The target is a DUF4440 domain-containing protein from Caenorhabditis, or possibly one domain of it: MASYTAQPNANNFPEAEAVLKPQFLACAKAADDEQWDVLEGFYHPHGVLVHKDKEAVYGNKAITAYVAKFAEASGKSVATFSNTKYGGTGDYLIVTTDVSTKTEKMGTVNAKILQIWKKEGDRHLIYHDEFEITA

The starting binder is a nanobody (VHH) of 121 residues: EVQLVESGGGLVQPGGSLTLSCAASGFSVSDYVMAWYRQAPGKKRELVAGIFYNGVPFYADSVKGRFTISRDNAKNSVYLQMNSLRAEDTAVYYCAAINFASGEPGSALYWGQGTLVTVSS

A model of the two together, with the target as the first chain:
């Protein structure tokens, strides 16, 4: 009988995961907790937030303001991630994931996320953050 | 020039149904998150329902299962089907367009003039 508990991210790069996963989860928690100055610190000053095929927001301060506007509309929210894969090489690490966000005011909002984290000194910052809202 | 014109409000009995319409001009409804808000006397304006750019709807808990939002891109219009109406649904209902574009600081909402819905026996 085959086990149904197959490892998520069979194509995952363990070295990238070890570096990026703690930071990715801390960033997600900062957003959930509406800690906007903490969230801003995860974004590269020249980072971009992209609504796939729709629009883009440039810069860590503007990105944080954009996320805060969504949070105002949605109310308190809690994100749950699935199908998370870590990859990349050198100075650029990548996470892709599905997210389901339960919100106070907007029900459950689902999305696909791709983030590229760029090494800056001894840490990585979000350089590209792309999402697509799904059914 | 952006305009949102609501219609369809009126007096209805508890348990009844009503359809609100919002005709937009000056922009495409598919480019914005379109939403309905309501304001009852003595209360703050509250979100009722909305629809994302890609057609995914969302609802306040108080109306989920009773109200349905829809969008017709060809008519550049948004609709709110309100079923199983209750006295607490009495309010002025406003159509809104939400623009998250990077060029506007803060929330850029465009509002209609409102349409009154009264649920009374």
């Amino acid at each position: 009988m085959a086990s149904y508990t197959a490892q998520p991210n069979a194509n995952n790069f363990p070295e990238a995961e070890a570096v990026l996963k703690p930071q990715f989860l801390a960033c997600a928690k900062a957003a959930d907790d509406e800690q906007w100055d903490v969230l801003e610190g995860f974004y590269h000053p020249h980072g971009v937030l992209v609504h796939k095929d729709k629009e883009a927001v440039y810069g860590n301060k503007a990105i944080t303001a954009y996320v805060a506007k969504f949070a105002e509309a949605s109310g308190k929210s809690v994100a749950t991630f699935s199908n998370t894969k870590y990859g990349g090489t050198g100075d650029y690490l990548i996470v892709t994931t599905d997210v389901s966000t339960k919100t106070e005011k907007m029900g459950t909002v689902n999305a696909k996320i791709l983030q590229i984290w760029k090494k800056e000194g001894d840490r990585h910052l979000i350089y590209h953050d792309e999402f697509e809202i799904t059914a | 020039e952006v305009q949102l014109v609501e219609s369809g409000g009126g007096l209805v009995q508890p348990g009844g149904s009503l359809t609100l319409s919002c005709a937009a001009s000056g922009f495409s409804v598919s480019d914005y998150v379109m939403a309905w808000y309501r304001q009852a006397p003595g209360k703050k304006r509250e979100l009722v329902a909305g629809i994302f750019y890609n057609g995914v709807p969302f609802y306040a808990d108080s109306v989920k299962g009773r109200f349905t939002i829809s969008r017709d891109n060809a008519k550049n219009s948004v609709y709110l089907q309100m079923n199983s109406l209750r006295a607490e649904d009495t309010a002025v209902y406003y159509c809104a367009a939400i623009n998250f574009a990077s060029g506007e600081p803060g929330s850029a909402l465009y509002w209609g003039q409102g349409t009154l819905v009264t649920v009374s026996s």

The site includes a helical stretch of the target, where A65, Y66, F70 and A73 lie alongside the charged K69 and E72. Target strands contribute H51, K54, E55, V57, V109 and I133, and loops add K52, D53, K105, M106, G107, T134 and A135. Numbering runs sequentially along each chain and follows no antibody scheme. Every structure and outcome here is computed, and none is measured in an experiment. Each candidate is made from the best design so far, called the working design, and compared with it.

## Candidate 1: F52Y

F52Y adds a hydroxyl to an aromatic ring in the binder's CDR2. The starting design cannot be placed reliably on the target, so F52 has no known partners.

The candidate ranks lower and is dropped. Its placement is also uncertain, leaving no contacts to explain the loss.

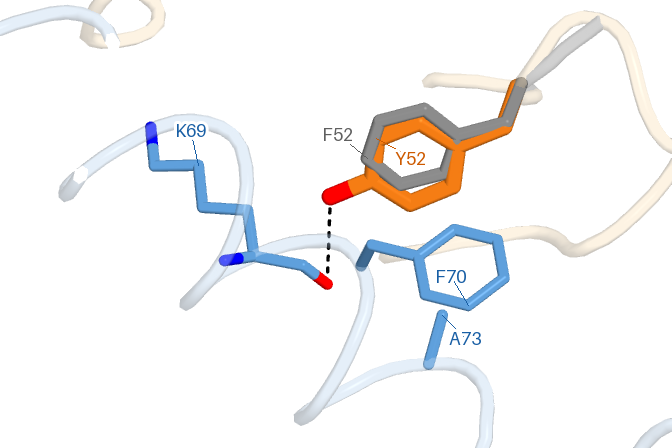
F52Y in superimposed designs, with the old side chain gray, the new one orange and target residues K69, F70 and A73 blue. The close-ups each come from a single predicted structure, whose polar contacts are dashed; the description keeps to bonds found in a majority of the models.

## Candidate 2: F100D

F100D replaces a large hydrophobic ring in CDR3, whose contacts are likewise undefined, with a short acidic side chain.

The result is a predicted loss, and the working design keeps F100. The binder still finds no definite position, so a preference for nonpolar chemistry here is only a tentative inference.

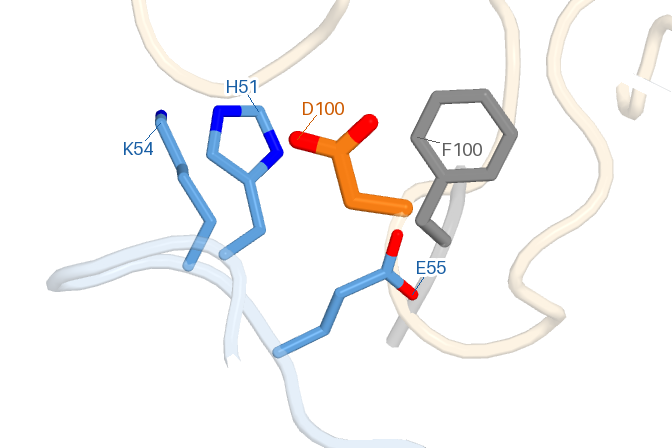
F100D in superimposed designs, with target residues H51, K54 and E55.

## Candidate 3: S107P

S107P puts proline in place of a CDR3 serine that has no assignable contacts.

The modelled interaction gets much stronger, and this becomes the working design. The binder now takes a defined position, although P107 only grazes target K69. So little contact suggests an indirect effect: proline changes the shapes a backbone can adopt, and may favor a fitting loop conformation more than serine does.

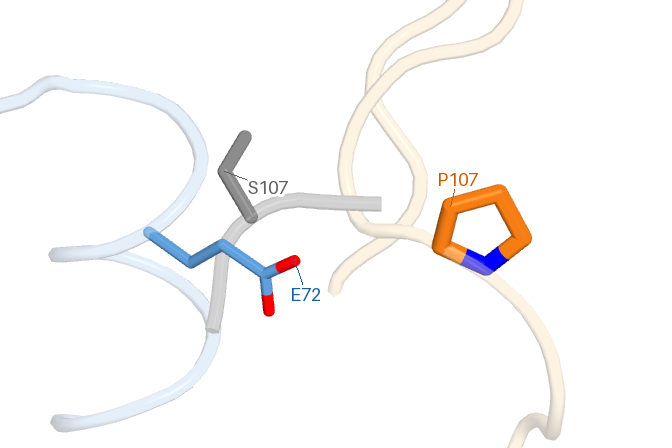
S107P in superimposed designs, with target residue E72.

## Candidate 4: V56W

Binder V56, in CDR2, rests against target A135. V56W exchanges this compact side chain for the largest aromatic one.

The mutation is predicted to weaken binding greatly and is discarded. The binder loses its defined placement. Both residues are hydrophobic, so the likely problem is too little room for tryptophan beside the end of the target chain.

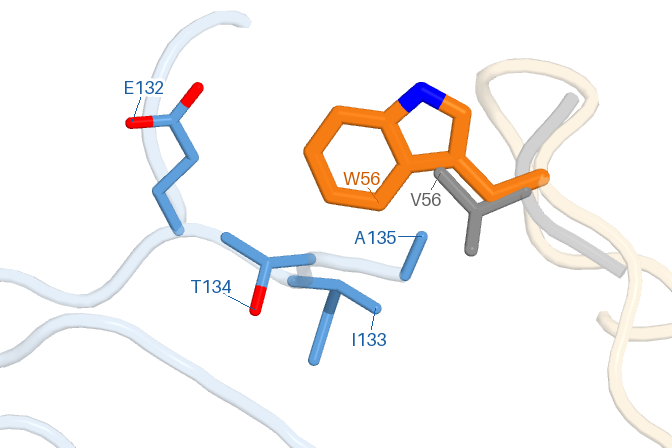
V56W in superimposed designs, with target residues E132, I133, T134 and A135.

## Candidate 5: F52Y, I98F and N99T

F52Y is tried again, now with I98F and N99T in CDR3. In the working design, F52 lies against target M106, V109 and I133. Binder I98 meets target A73 and M106, while N99 brushes target K69.

The candidate ranks far lower, with no reliable arrangement of the complex, and none of its mutations is kept. A hydroxyl may be costly among the nonpolar neighbors of position 52, which would agree with candidate 1. Added bulk at 98 or branching at 99 could also be responsible.

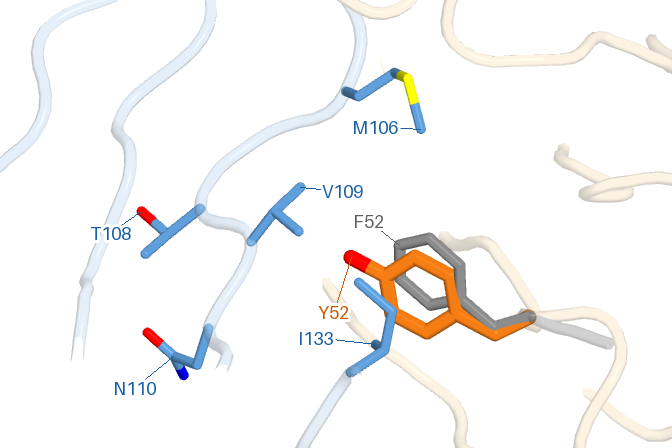
F52Y in superimposed designs, with target residues M106, T108, V109, N110 and I133.

## Candidate 6: V33F

V33F enlarges a CDR1 valine that makes only glancing contact with target M106.

A large predicted loss follows, so V33 stays. The binder no longer settles in a clear position. Light contact need not mean spare room, and the ring may crowd either the target or the binder's own loops.

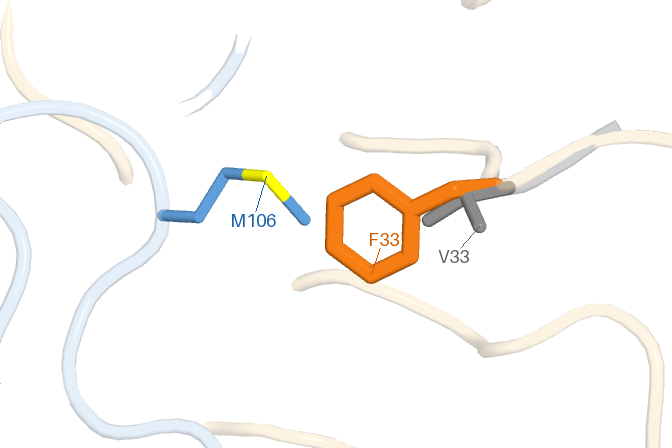
V33F in superimposed designs, with target residue M106.

## Candidate 7: F100V

Binder F100 lies on the target helix, against Y66, K69 and F70. F100V makes this CDR3 residue smaller while keeping it hydrophobic.

This is a predicted gain, and V100 enters the working design. Valine keeps the contacts with K69 and F70 but loses Y66, which does not explain the improvement. A smaller nonpolar group may simply sit more easily in this version of the loop.

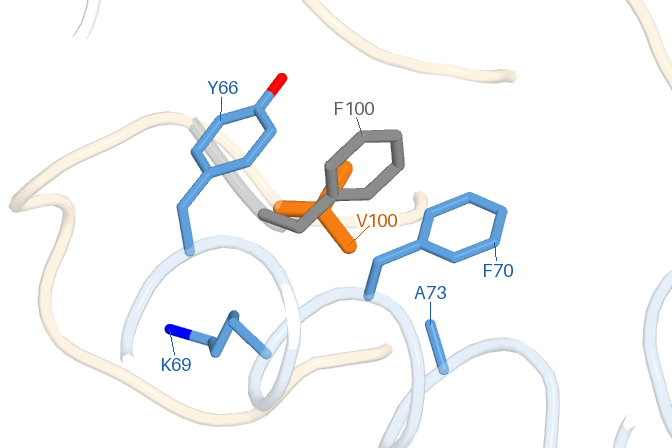
F100V with target residues Y66, K69, F70 and A73.

## Candidate 8: L109D

Binder L109, late in CDR3, leans on target A73. L109D trades its hydrophobic side chain for a negative charge.

The mutation is predicted to strengthen binding and is carried forward. D109 forms a salt bridge with target K69, and the binder shifts. Binder D31 gains a salt bridge to target K54, framework L47 reaches target K105, and F52 meets target F70. In exchange, binder I98 leaves target M106, and hydrogen bonds are lost from binder Y37 to the target K105 backbone and from the binder S102 backbone to target E55. Pairing with the lysine plausibly drives the gain, though the wider rearrangement may contribute.

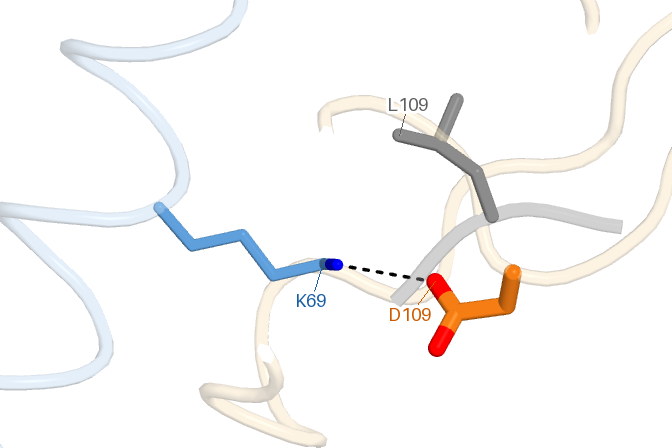
L109D in superimposed designs, with target residue K69.

## Candidate 9: V100F, P105K and P107G

Within CDR3, V100F restores the ring, while P105K and P107G replace prolines. In the shifted working design, V100 touches target Y66 and F70, P105 skims target K69 and E72, and P107 sits against target A73.

The combination ranks higher and becomes the working design. F100 spans Y66, K69, F70 and A73, while binder K105 only brushes E72. The backbone of binder G107 hydrogen bonds to E72, and binder S102 gains a hydrogen bond to K69. Unlike proline, glycine has a backbone NH to donate, and its flexibility may help the loop accommodate the ring. No single mutation can be credited, however.

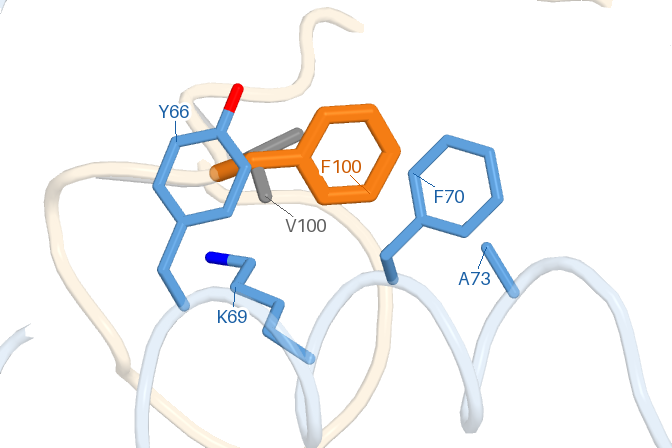
V100F with target residues Y66, K69, F70 and A73.

## Candidate 10: E104G

E104G removes an acidic side chain from a CDR3 residue whose backbone hydrogen bonds to target K69.

The ranking is essentially unchanged, and the working design retains E104. Glycine loses the bond and makes only faint contact with target K69 and E72. That bond appears dispensable, perhaps because K69 has other partners in the loop.

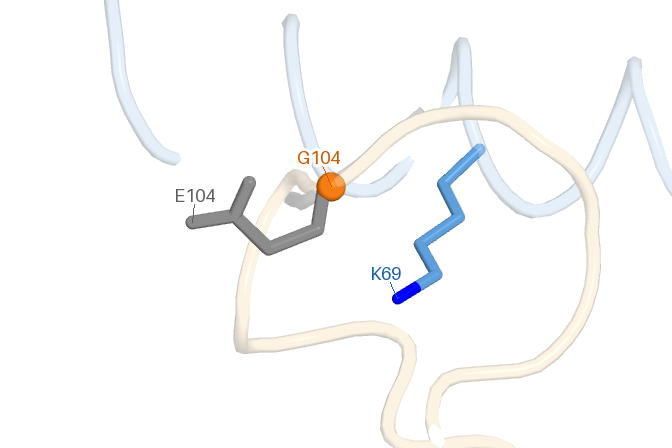
E104G with target residue K69.

## Candidate 11: P57T, A101T and E104G

Here E104G is joined by P57T in CDR2 and A101T in CDR3. Binder P57 has no consistent target contact, A101 rests on target Y66, and E104 makes its backbone bond to target K69.

The modelled interaction gets weaker, and the set is dropped. T101 touches target E55 and V57 as well as Y66, binder T57 has no lasting partner, and G104 grazes K69. Since E104G alone is neutral, suspicion falls on the threonines or on the combination. Touching more of the target does not guarantee a better fit.

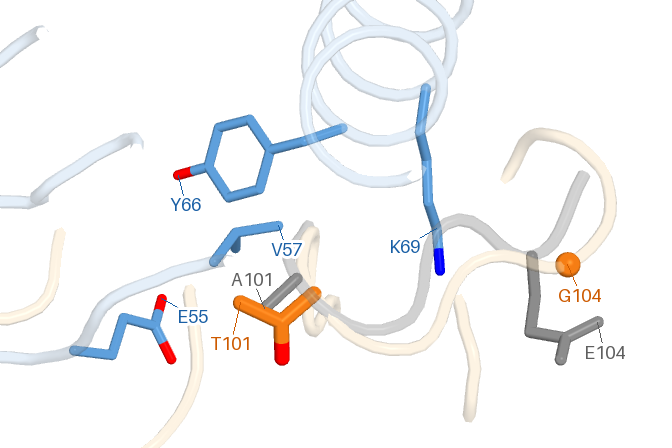
A101T and E104G with target residues E55, V57, Y66 and K69.

## Candidate 12: Y59F

Y59F removes the hydroxyl from a CDR2 tyrosine that shares a backbone-to-backbone hydrogen bond with target G107.

Predicted binding holds level, and Y59 stays. Phenylalanine makes the same bond, as is reasonable for a contact that uses only main-chain atoms.

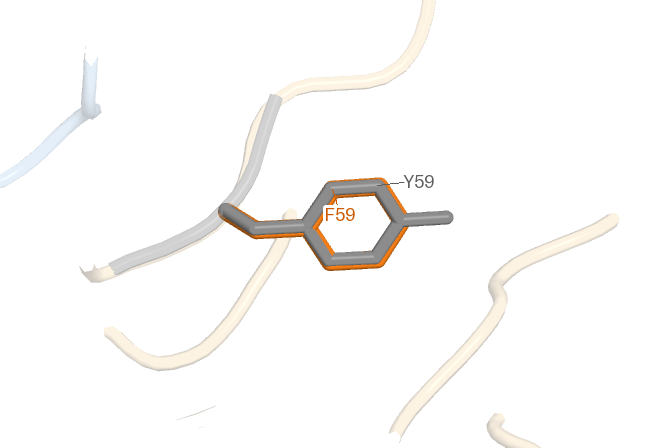
Close-up of Y59F, with no target residue near enough to be drawn.

## Candidate 13: F58W, F100L and G106Y

F58W enlarges a CDR2 ring that rests on target M106. In CDR3, F100L replaces the ring covering target Y66, K69, F70 and A73, and G106Y adds bulk where the backbone hydrogen bonds to target E72.

Together they bring a large predicted loss and are discarded. W58 still meets M106, but L100 misses A73 and Y106 only skims E72. Binder L47 gains contact with A73, while binder D31 loses its backbone bond to target K54 and V56 parts from target A135. The altered side chains may disturb the seating of the whole binder, but their effects cannot be separated.

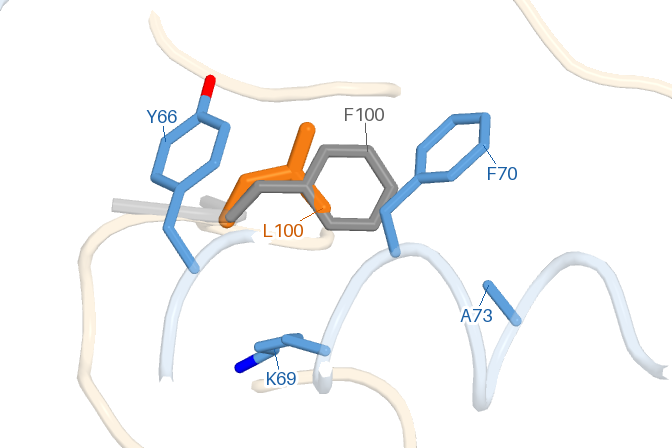
F100L with target residues Y66, K69, F70 and A73.

## Candidate 14: G106F

G106F alone places an aromatic ring on the same CDR3 glycine, whose backbone bonds to target E72.

The candidate ranks about the same, so G106 remains. F106 lies against target A68, K69 and E72, but the bond to E72 disappears, as does the one from binder E104 to K69. New packing may offset the lost hydrogen bonds. A ring is evidently tolerated here, so bulk at 106 alone is unlikely to explain candidate 13.

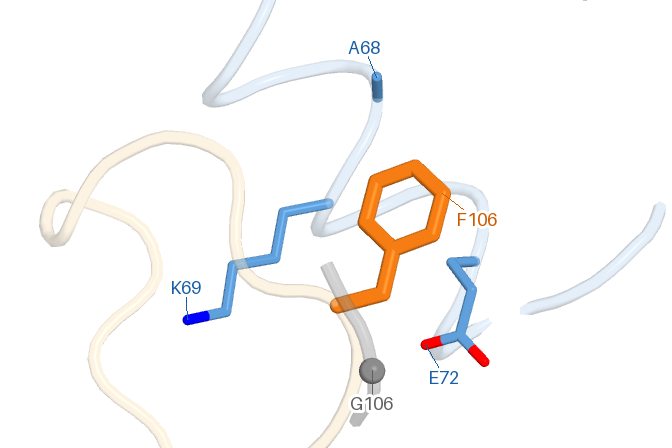
G106F with target residues A68, K69 and E72.

## Candidate 15: F100E

F100E substitutes glutamate for the CDR3 ring that contacts target Y66, K69, F70 and A73.

The modelled interaction becomes far weaker, and F100 is retained. The variant has no dependable position on the target. Although K69 offers a positive charge, the patch is otherwise largely nonpolar, and burying a carboxylate there is probably costly. The predicted loss with F100D fits this reading.

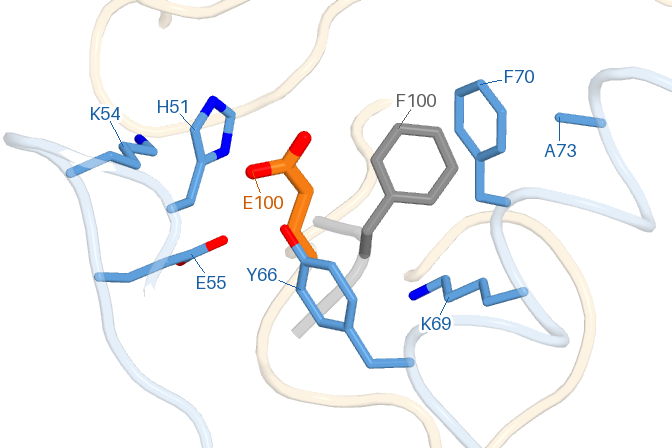
F100E in superimposed designs, with target residues H51, K54, E55, Y66, K69, F70 and A73.

## Candidate 16: N99S

N99S shortens a polar CDR3 residue that hydrogen bonds through its backbone to target K69.

There is no appreciable predicted change, and N99 stays. Serine preserves the bond, which probably explains the tolerance. Elsewhere, binder S30 takes over from D31 in making a backbone bond to target K54, and binder V56 loses touch with target A135.

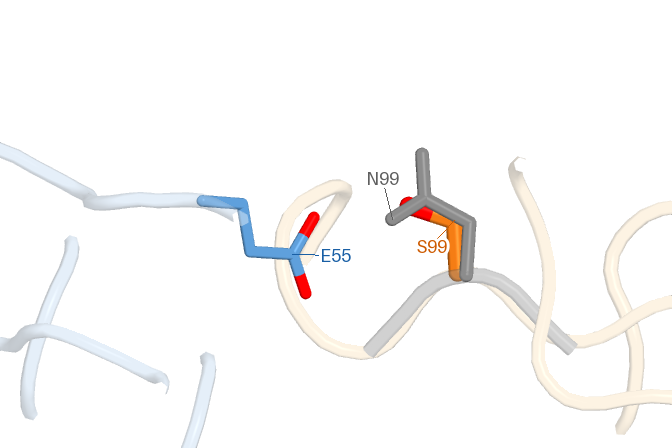
N99S with target residue E55.

## Candidate 17: V56D

Binder V56 now nestles against target I133, T134 and A135. V56D puts a charge of similar size at this CDR2 position.

The candidate ranks far lower and is set aside. D56 holds no persistent target contact, and hydrogen bonds vanish between binder N54 and target I133, binder Y59 and target G107, and binder D31 and target K54. Aspartate probably prefers water to this mostly nonpolar surface, loosening CDR2 and its neighbors.

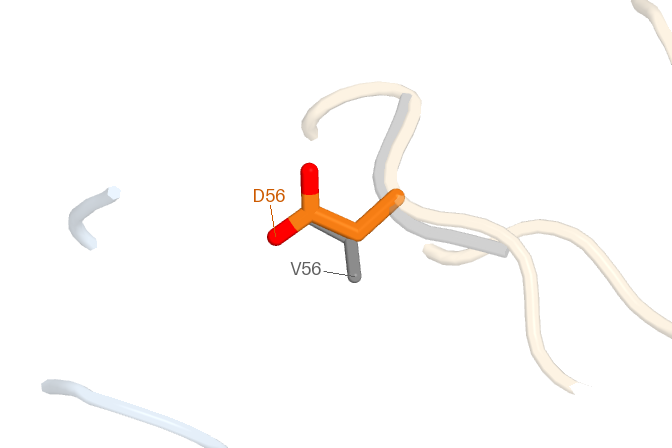
V56D in superimposed designs.

## What the target wants from a binder

The best design overall is candidate 9, which ranks far above the start. It differs by P105K, S107G and L109D, with position 100 back at phenylalanine, and its interface is predicted with confidence.

Its sequence is: EVQLVESGGGLVQPGGSLTLSCAASGFSVSDYVMAWYRQAPGKKRELVAGIFYNGVPFYADSVKGRFTISRDNAKNSVYLQMNSLRAEDTAVYYCAAINFASGEKGGADYWGQGTLVTVSS

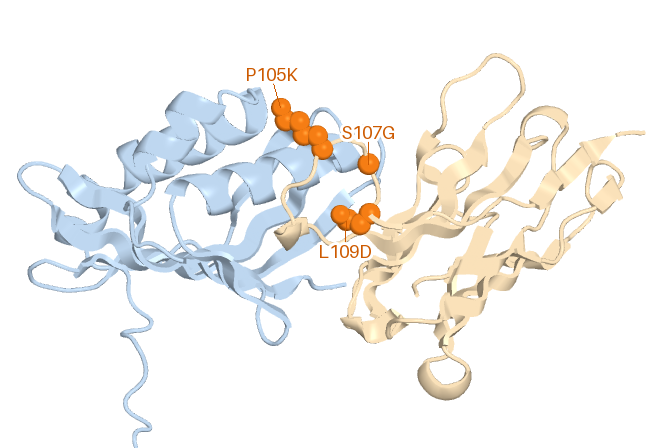
The whole final complex, with the target pale blue, the binder pale orange and the side chains that differ from the start as orange spheres.

At the target helix, the predictions favor a hydrophobic residue at binder position 100. Phenylalanine covers target Y66, K69, F70 and A73 in the final loop, although valine ranks higher in an earlier one. Binder A101 adds contact with Y66. Around this patch, the favored contacts are polar: binder D109 pairs with K69, which also hydrogen bonds to binder S102 and the backbones of N99 and E104. The backbones of binder G106 and G107 engage target E72.

In CDR2, the predictions favor keeping phenylalanine at 52 against target F70, V109 and I133, and a compact nonpolar residue at 56 against target I133 to A135. Binder F58 and framework L47 cover target M106, while binder Y53 lies against target H51 and K54 and bonds to the K52 backbone. Hydrogen bonds from binder D31, N54 and Y59 complete the interface.

Binder positions 59, 99, 104 and 106, which bond through their backbones, tolerate the single mutations tried without a predicted gain. The changes to avoid, according to the predictions, are an acidic residue at 56 or 100, a large aromatic at 33 or 56, and tyrosine at 52.